Mutating a nanobody against Synechocystis ssl3177

The starting design is a 123-residue nanobody (VHH) that cannot be placed with confidence on its target, the uncharacterized protein ssl3177 from Synechocystis sp. All structures and binding changes here are computed, not measured.

Target sequence, possibly one domain of the protein: MMAQSATFYGNQFVGRKMANGQVYNHGRMVAAHPSLPLGTRVRVTNRRTGKSVVVTVSDRCNCSIDLSRSAFQQIANPRKGRVPVSITRL

Starting nanobody: EVQLVESGGRLVRTGGSLRLSCAASGFTFSRPTIGWFRQAPGKEREVVAAIDGRRGLTTHASFVKGRFTISRDNAKNTVYLQMNSLKPEDTAVYYCAATTHHNLEYEGGYDYWGQGTQVTVSS

Predicted structure:
């Protein structure tokens, strides 16, 4: 089983359209995921601390998961850049 | 299997120009996001510039704005860093790194790293 990790969107993506056609901003509770249907709600849990956040899959990536900056901040300090997570569909 | 190979680092004089290359291979998809980082002796590694794989968006650190330009040749799967108006402060080992995430600014978001190429700028 491959370990999953989360990162977050950089500033250069603000104002760009996500895969669902909506415009990204850091305050949205959204994520990029490689394959889950757009619109899927997931709970992303920081495996080191147990903190979690609920986000809507709104974009695509070649990654485990990229969280909006606000969503990432709910589960980790952004200076970490990356944290190990588990992902649970709701 | 993933490999990133930097080349082009050398000694140049203040005011000179240099182009670094990062050849990427072994990815299961084309056009990974590539970032250039640098580390001067006794300093922490810092992002210099990055180019997003899917959208081609670029970012440059404020300390190099106007002097350095990142670009990609998709046919060769190679990313370049054009460095103009070089200063002694630009002396460092330059690394290319690759990520599949939307995070281009933090080294912790990069999974694959090259071995580095030395750039030395003399006064």
């Amino acid at each position: 089983m491959m370990a999953q990790s989360a990162t977050f969107y950089g500033n250069q993506f603000v104002g760009r359209k996500m895969a669902n056609g909506q415009v990204y901003n850091h305050g949205r509770m959204v994520a990029a995921h490689p394959s889950l249907p757009l619109g899927t709600r997931v709970r992303v849990t920081n495996r080191r601390t147990g903190k979690s956040v609920v986000v809507t899959v709104s974009d695509r990536c070649n990654c485990s998961i990229d969280l909006s900056r606000s969503a990432f901040q709910q589960i980790a300090n952004p200076r970490k850049g990356r944290v190990p997570v588990s992902i649970t569909r709701l | 299997e993933v490999q990133l190979v930097e080349s082009g680092g050398r000694l140049v004089r203040t005011g000179g120009s240099l182009r670094l290359s990062c050849a990427a291979s072994g990815f299961t998809f084309s056009r990974p996001t590539i970032g250039w980082f640098r580390q001067a002796p006794g300093k922490e590694r810092e992002v210099v510039a990055a180019i997003d794989g899917r959208r081609g968006l670029t970012t440059h650190a404020s300390f190099v704005k106007g002097r350095f330009t990142i670009s990609r040749d998709n046919a060769k799967n190679t990313v370049y860093l054009q460095m103009n108006s070089l200063k002694p402060e630009d002396t460092a080992v330059y690394y290319c790194a690759a990520t599949t995430h939307h995070n281009l600014e933090y080294e912790g978001g990069y999974d694959y790293w090259g071995q580095g190429t030395q750039v030395t700028v003399s006064s």

Numbering is sequential along each chain, with no antibody scheme. Residues belong to the binder unless marked as the target's. Each mutant is made from the current lead, the best design so far, and compared with it.

Once T100V is made, the binder is predicted to grip the target far more tightly than the starting design does. A credible pose emerges, with V100 in CDR3 resting against target N62 and C63. Valine keeps threonine's branched shape but trades a hydroxyl for a methyl, which may help the loop settle there. This mutant becomes the current lead.

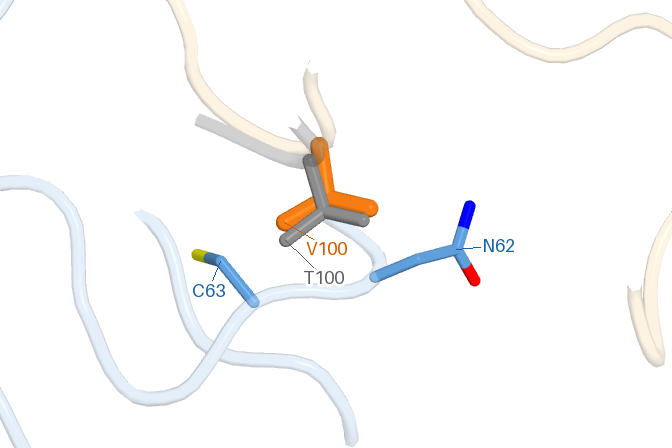
T100V beside target N62 and C63, with the old side chain in gray, the new one in orange and target residues in blue. Throughout, dashed lines are the polar contacts of just the one model drawn; the text goes by what most predictions agree on, which may be fewer bonds.

What G108Q does, basically, is reduce predicted binding sharply. The backbone of G108, in CDR3, hydrogen bonds to target R82, whereas the mutant has no reliable placement. The loop may need a shape or a close approach that glycine allows and glutamine does not. G108 stays.

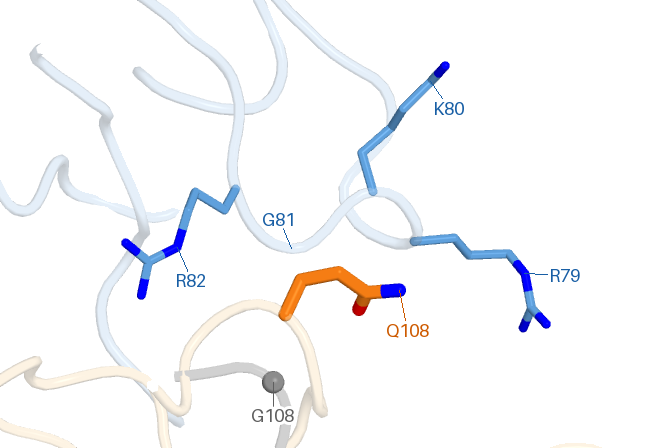
G108Q with target R79, K80, G81 and R82.

Consider G109A, next door. Relative to the current lead, the modelled affinity is about the same. Glycine and alanine both just graze target R82. Elsewhere, H101 and H102 gain packing, while D52, R55 and N103 lose contacts, so the changes may cancel. The lead is unchanged.

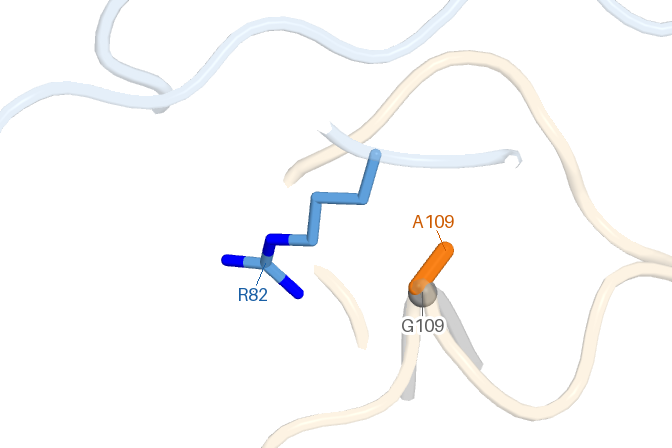
G109A with target R82.

L57T+E105D+Y106L appears to impair computed binding severely. In the lead, L57 in CDR2 lies against target F13 and R16. In CDR3, E105 touches and hydrogen bonds to target Q12, and Y106 rests on target G81. With all three shortened, the pose becomes uncertain. This mutant cannot tell us which mutation is responsible, and it is dropped.

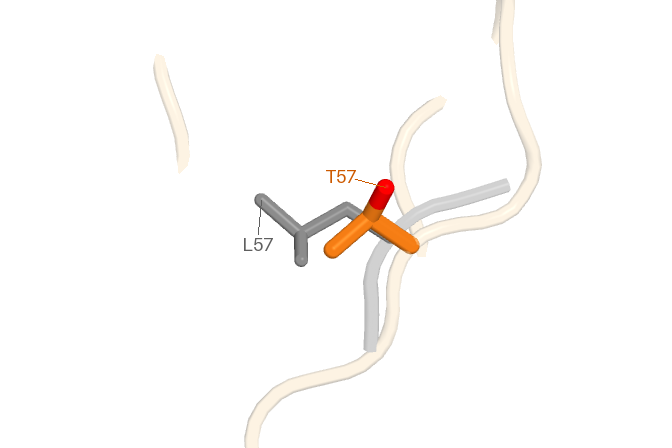
L57T, with the old binder laid onto the new pose and no target residue close enough to draw.

Once F29Q+D52I+R55K is made, the binder is expected to hold the target more loosely than the current lead does. In CDR1, Q29 keeps phenylalanine's contact with target N62 and adds a hydrogen bond. In CDR2, however, I52 only brushes target Q12 and F13, where D52 packs against that phenylalanine. K55 merely skims target R16, giving up arginine's salt bridge to target D59 and its hydrogen bond to the target K17 backbone. L57 also leaves target F13. These CDR2 losses plausibly outweigh the gains elsewhere, though no single mutation can be blamed. None is kept.

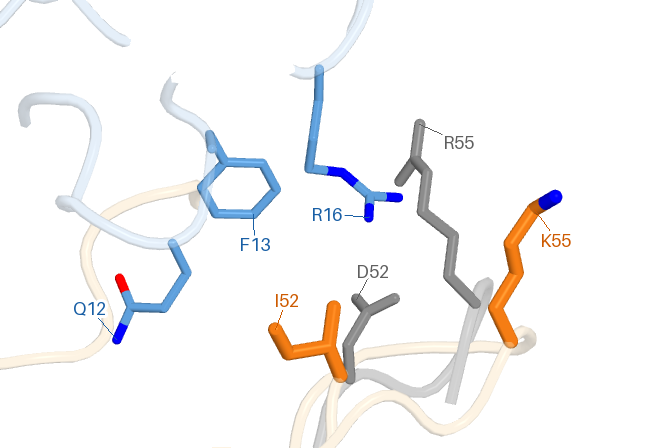
R55K and D52I near target Q12, F13 and R16, with the old binder laid onto the new pose.

What G109Y does is leave predicted binding roughly where it was. While glycine hardly reaches target R82, tyrosine lies against target T7, F8 and G81 and hydrogen bonds to the backbones of the latter two. But H101 loses its hydrogen bond to target R82, and Y106 comes off target G81. The ring seems to win its contacts at its neighbors' expense, and it is not adopted.

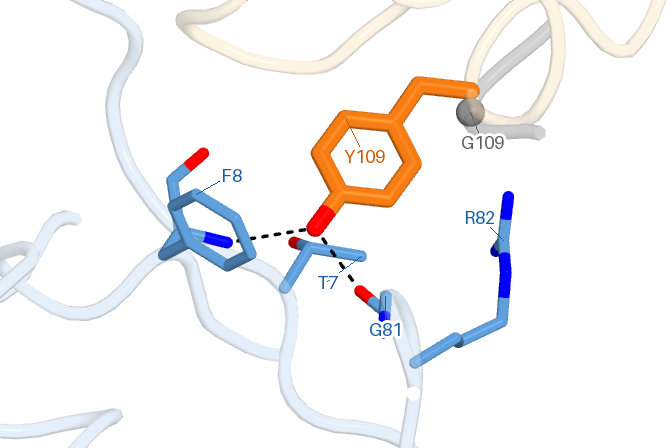
G109Y with target T7, F8, G81 and R82.

Consider E105Y. Against the current lead, the computed affinity is much lower. Glutamate packs against target Q12 and hydrogen bonds to it, but with tyrosine no dependable pose is found. A bulky, neutral ring may simply not fit where a flexible carboxylate meets that amide. The lead keeps E105.

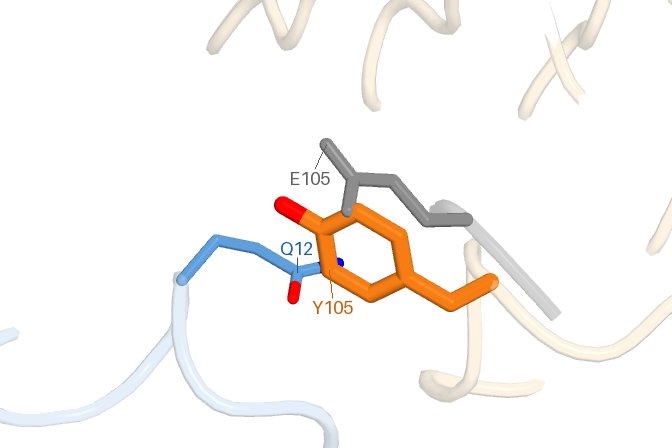
E105Y with target Q12.

T33S+V100S+Y106F appears to weaken binding in the model. Position 33 in CDR1 has no steady target contact before or after, and F106 sits on target G81 as tyrosine does. S100 still touches target N62 and gains a hydrogen bond to its backbone, but loses valine's packing against target C63. Further off, the R55 salt bridge to target D59 and the L57 contact with target F13 go too. Serine may be too small at 100, although that mutation is not isolated here. The lead stands.

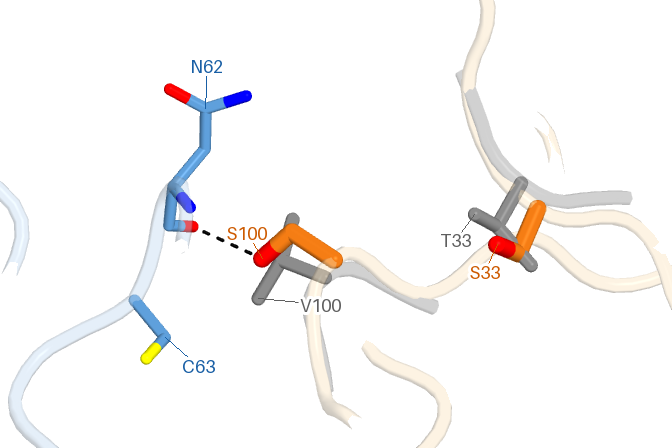
V100S and T33S with target N62 and C63.

With F29S in place, the predicted grip is far looser than the current lead's. F29 leans on target N62, and the serine mutant has no convincing pose. Since glutamine keeps that contact in the earlier triple mutant, the position probably needs reach more than an aromatic ring as such. F29 is retained.

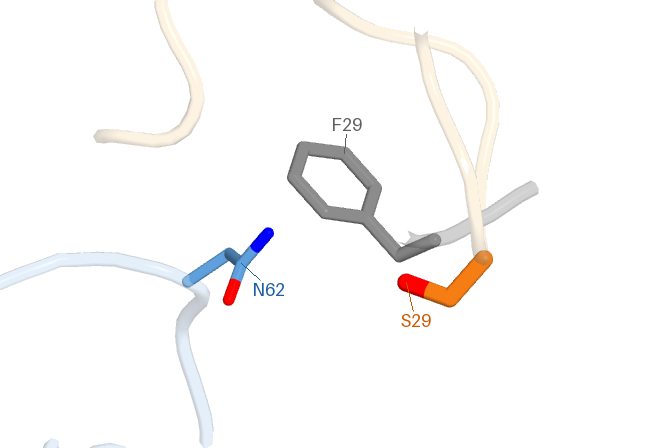
F29S with target N62.

What D52N+V100S+D111Y does is cut modelled binding heavily. In the lead, D52 touches target F13, V100 touches target N62 and C63, and D111 in CDR3 forms a salt bridge with target R82. The mutant cannot be placed reliably. Tyrosine cannot supply that charge pairing, which is one possible cause, but the other mutations may matter as much. All three are discarded.

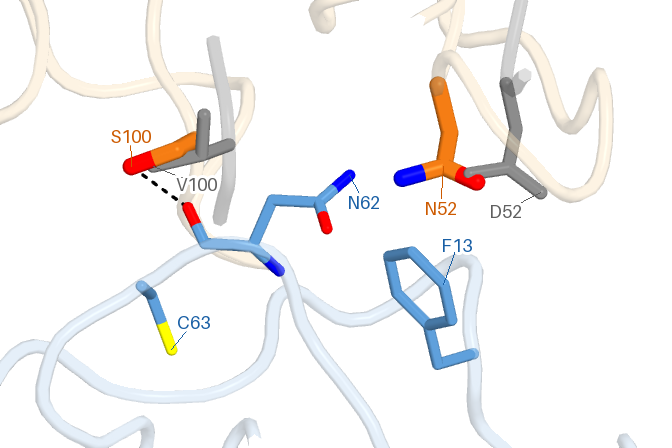
V100S and D52N with target F13, N62 and C63.

Now consider E105D alone. Predicted affinity is neither clearly raised nor lowered. Aspartate loses glutamate's packing against target Q12 but keeps the hydrogen bond. T59 moves against that glutamine, while R55 loses its bond to the target K17 backbone. Taken with E105Y, this suggests that the carboxylate matters more than the length of its stalk. The lead does not change.

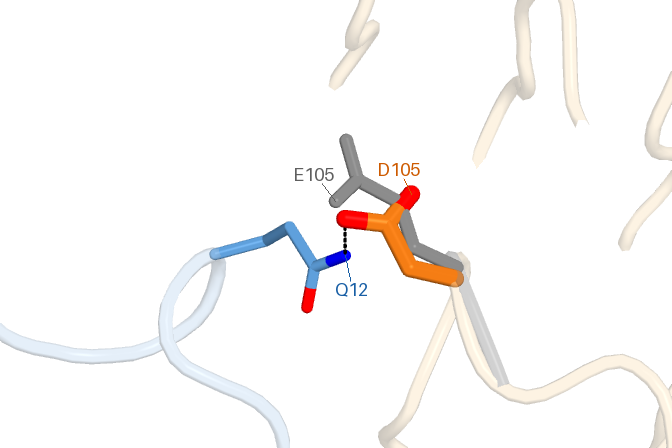
E105D with target Q12.

H102R appears to impair predicted binding badly. H102, in CDR3, nestles among target Y9, F13 and C61. Its side chain hydrogen bonds to target D66 and the target R60 backbone, while its own backbone bonds to target D66 and the target G10 backbone. With arginine, no trustworthy pose remains. A long, charged chain presumably cannot reproduce the fit of a compact ring in so enclosed a spot. H102 stays.

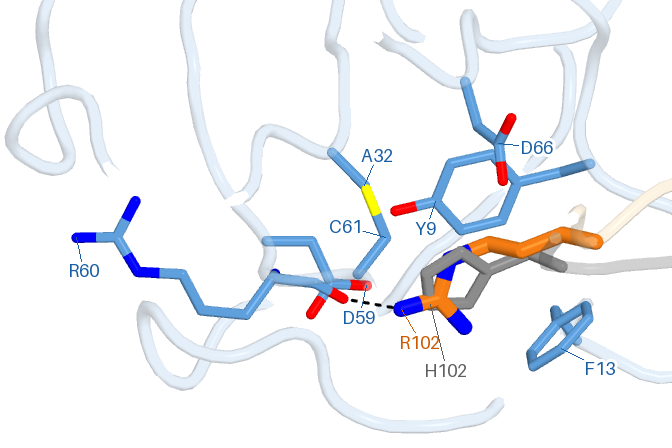
H102R among target Y9, F13, R60, C61 and D66.

Once V100T+E105D+G109A is made, the binder is predicted to grip slightly more tightly, and this becomes the current lead. T100 keeps valine's packing against target N62 and C63 and adds a hydrogen bond to that asparagine's backbone. D105 still bonds to target Q12, and A109 still only grazes target R82. H101 gains packing against target C63 and R82, and H102 against target D66, while N103 leaves target G10.

Notice that V100T restores the original residue. The new lead differs from the poorly placed start only by E105D+G109A, each about neutral alongside V100. So valine is not essential, and the worth of these mutations seems to depend on what accompanies them.

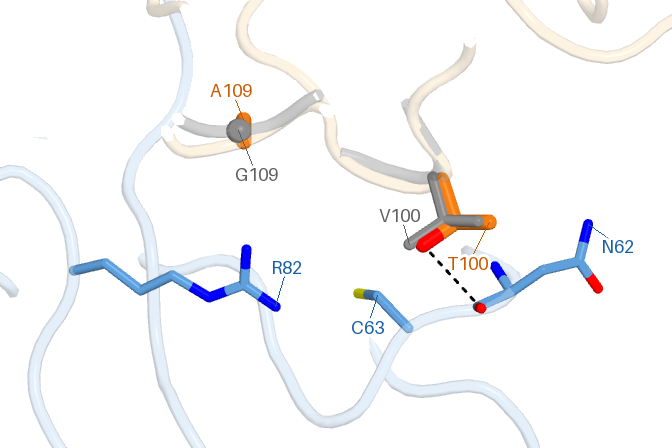
V100T and G109A with target N62, C63 and R82.

What L57T does by itself is reduce computed binding. Leucine lies against target F13 and R16, while threonine keeps only the arginine contact, adding a hydrogen bond to it. Also lost are the R55 salt bridge to target D59 and the hydrogen bonds from H101 to target T7 and from D105 to target Q12. Nonpolar cover for target F13 seems worth more than the new polar contact, so L57 remains.

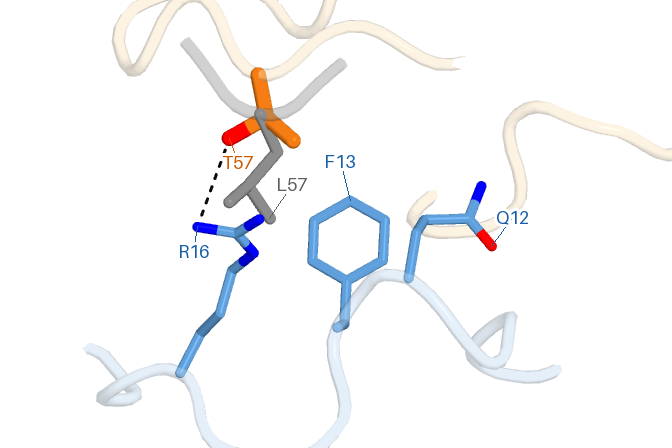
L57T with target Q12, F13 and R16.

Consider R55Y. Relative to the current lead, the predicted affinity is raised. Tyrosine gives up the salt bridge to target D59, keeps the hydrogen bond to the target K17 backbone, and settles against target F13 and R16. H102 loses its bond to the target R60 backbone. An aromatic ring suits both a phenylalanine and the flat face of an arginine, and that packing probably outweighs the losses. R55Y is carried forward.

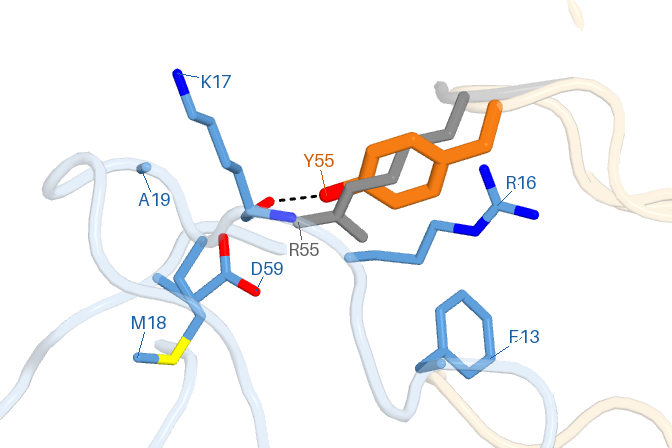
R55Y with target F13, R16, K17 and D59.

That leaves R55Y+E105D+G109A, counted from the start, as the best design overall. It is predicted to bind far better than the starting nanobody, though its modelled interface is only moderately confident.

Final nanobody: EVQLVESGGRLVRTGGSLRLSCAASGFTFSRPTIGWFRQAPGKEREVVAAIDGRYGLTTHASFVKGRFTISRDNAKNTVYLQMNSLKPEDTAVYYCAATTHHNLDYEGAYDYWGQGTQVTVSS

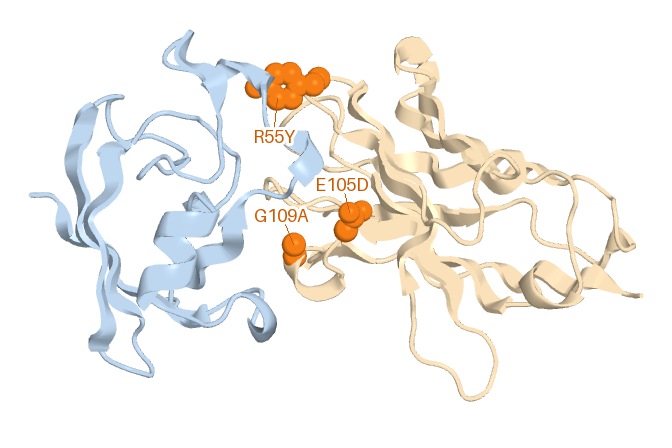
The whole final complex, with the target in pale blue, the binder in pale orange and the side chains that differ from the start as orange spheres.

For this target, the predictions favor an interface centered on CDR3. They favor histidine at 102, fitted among target Y9, F13, C61 and D66, with H101 bonding to target T7, D66 and R82 beside it. Position 100 does best with a branched residue that reaches target N62 and C63, either valine or, in suitable company, threonine. Either acid serves at 105 opposite target Q12, while glycine at 108 and aspartate at 111 engage target R82. Position 109 tolerates both small and large side chains.

Outside CDR3, the predictions favor covering target F13 and R16 with tyrosine at 55 and leucine at 57, and reaching target N62 with a sizeable residue such as phenylalanine at 29. In the final model, D52 also touches target F13, and R54 pairs with target D59. The predictions argue against arginine at 102, glutamine at 108, tyrosine at 105, and shrinking 29 or 57 to a small polar residue, even where, as at 57, that buys a new hydrogen bond.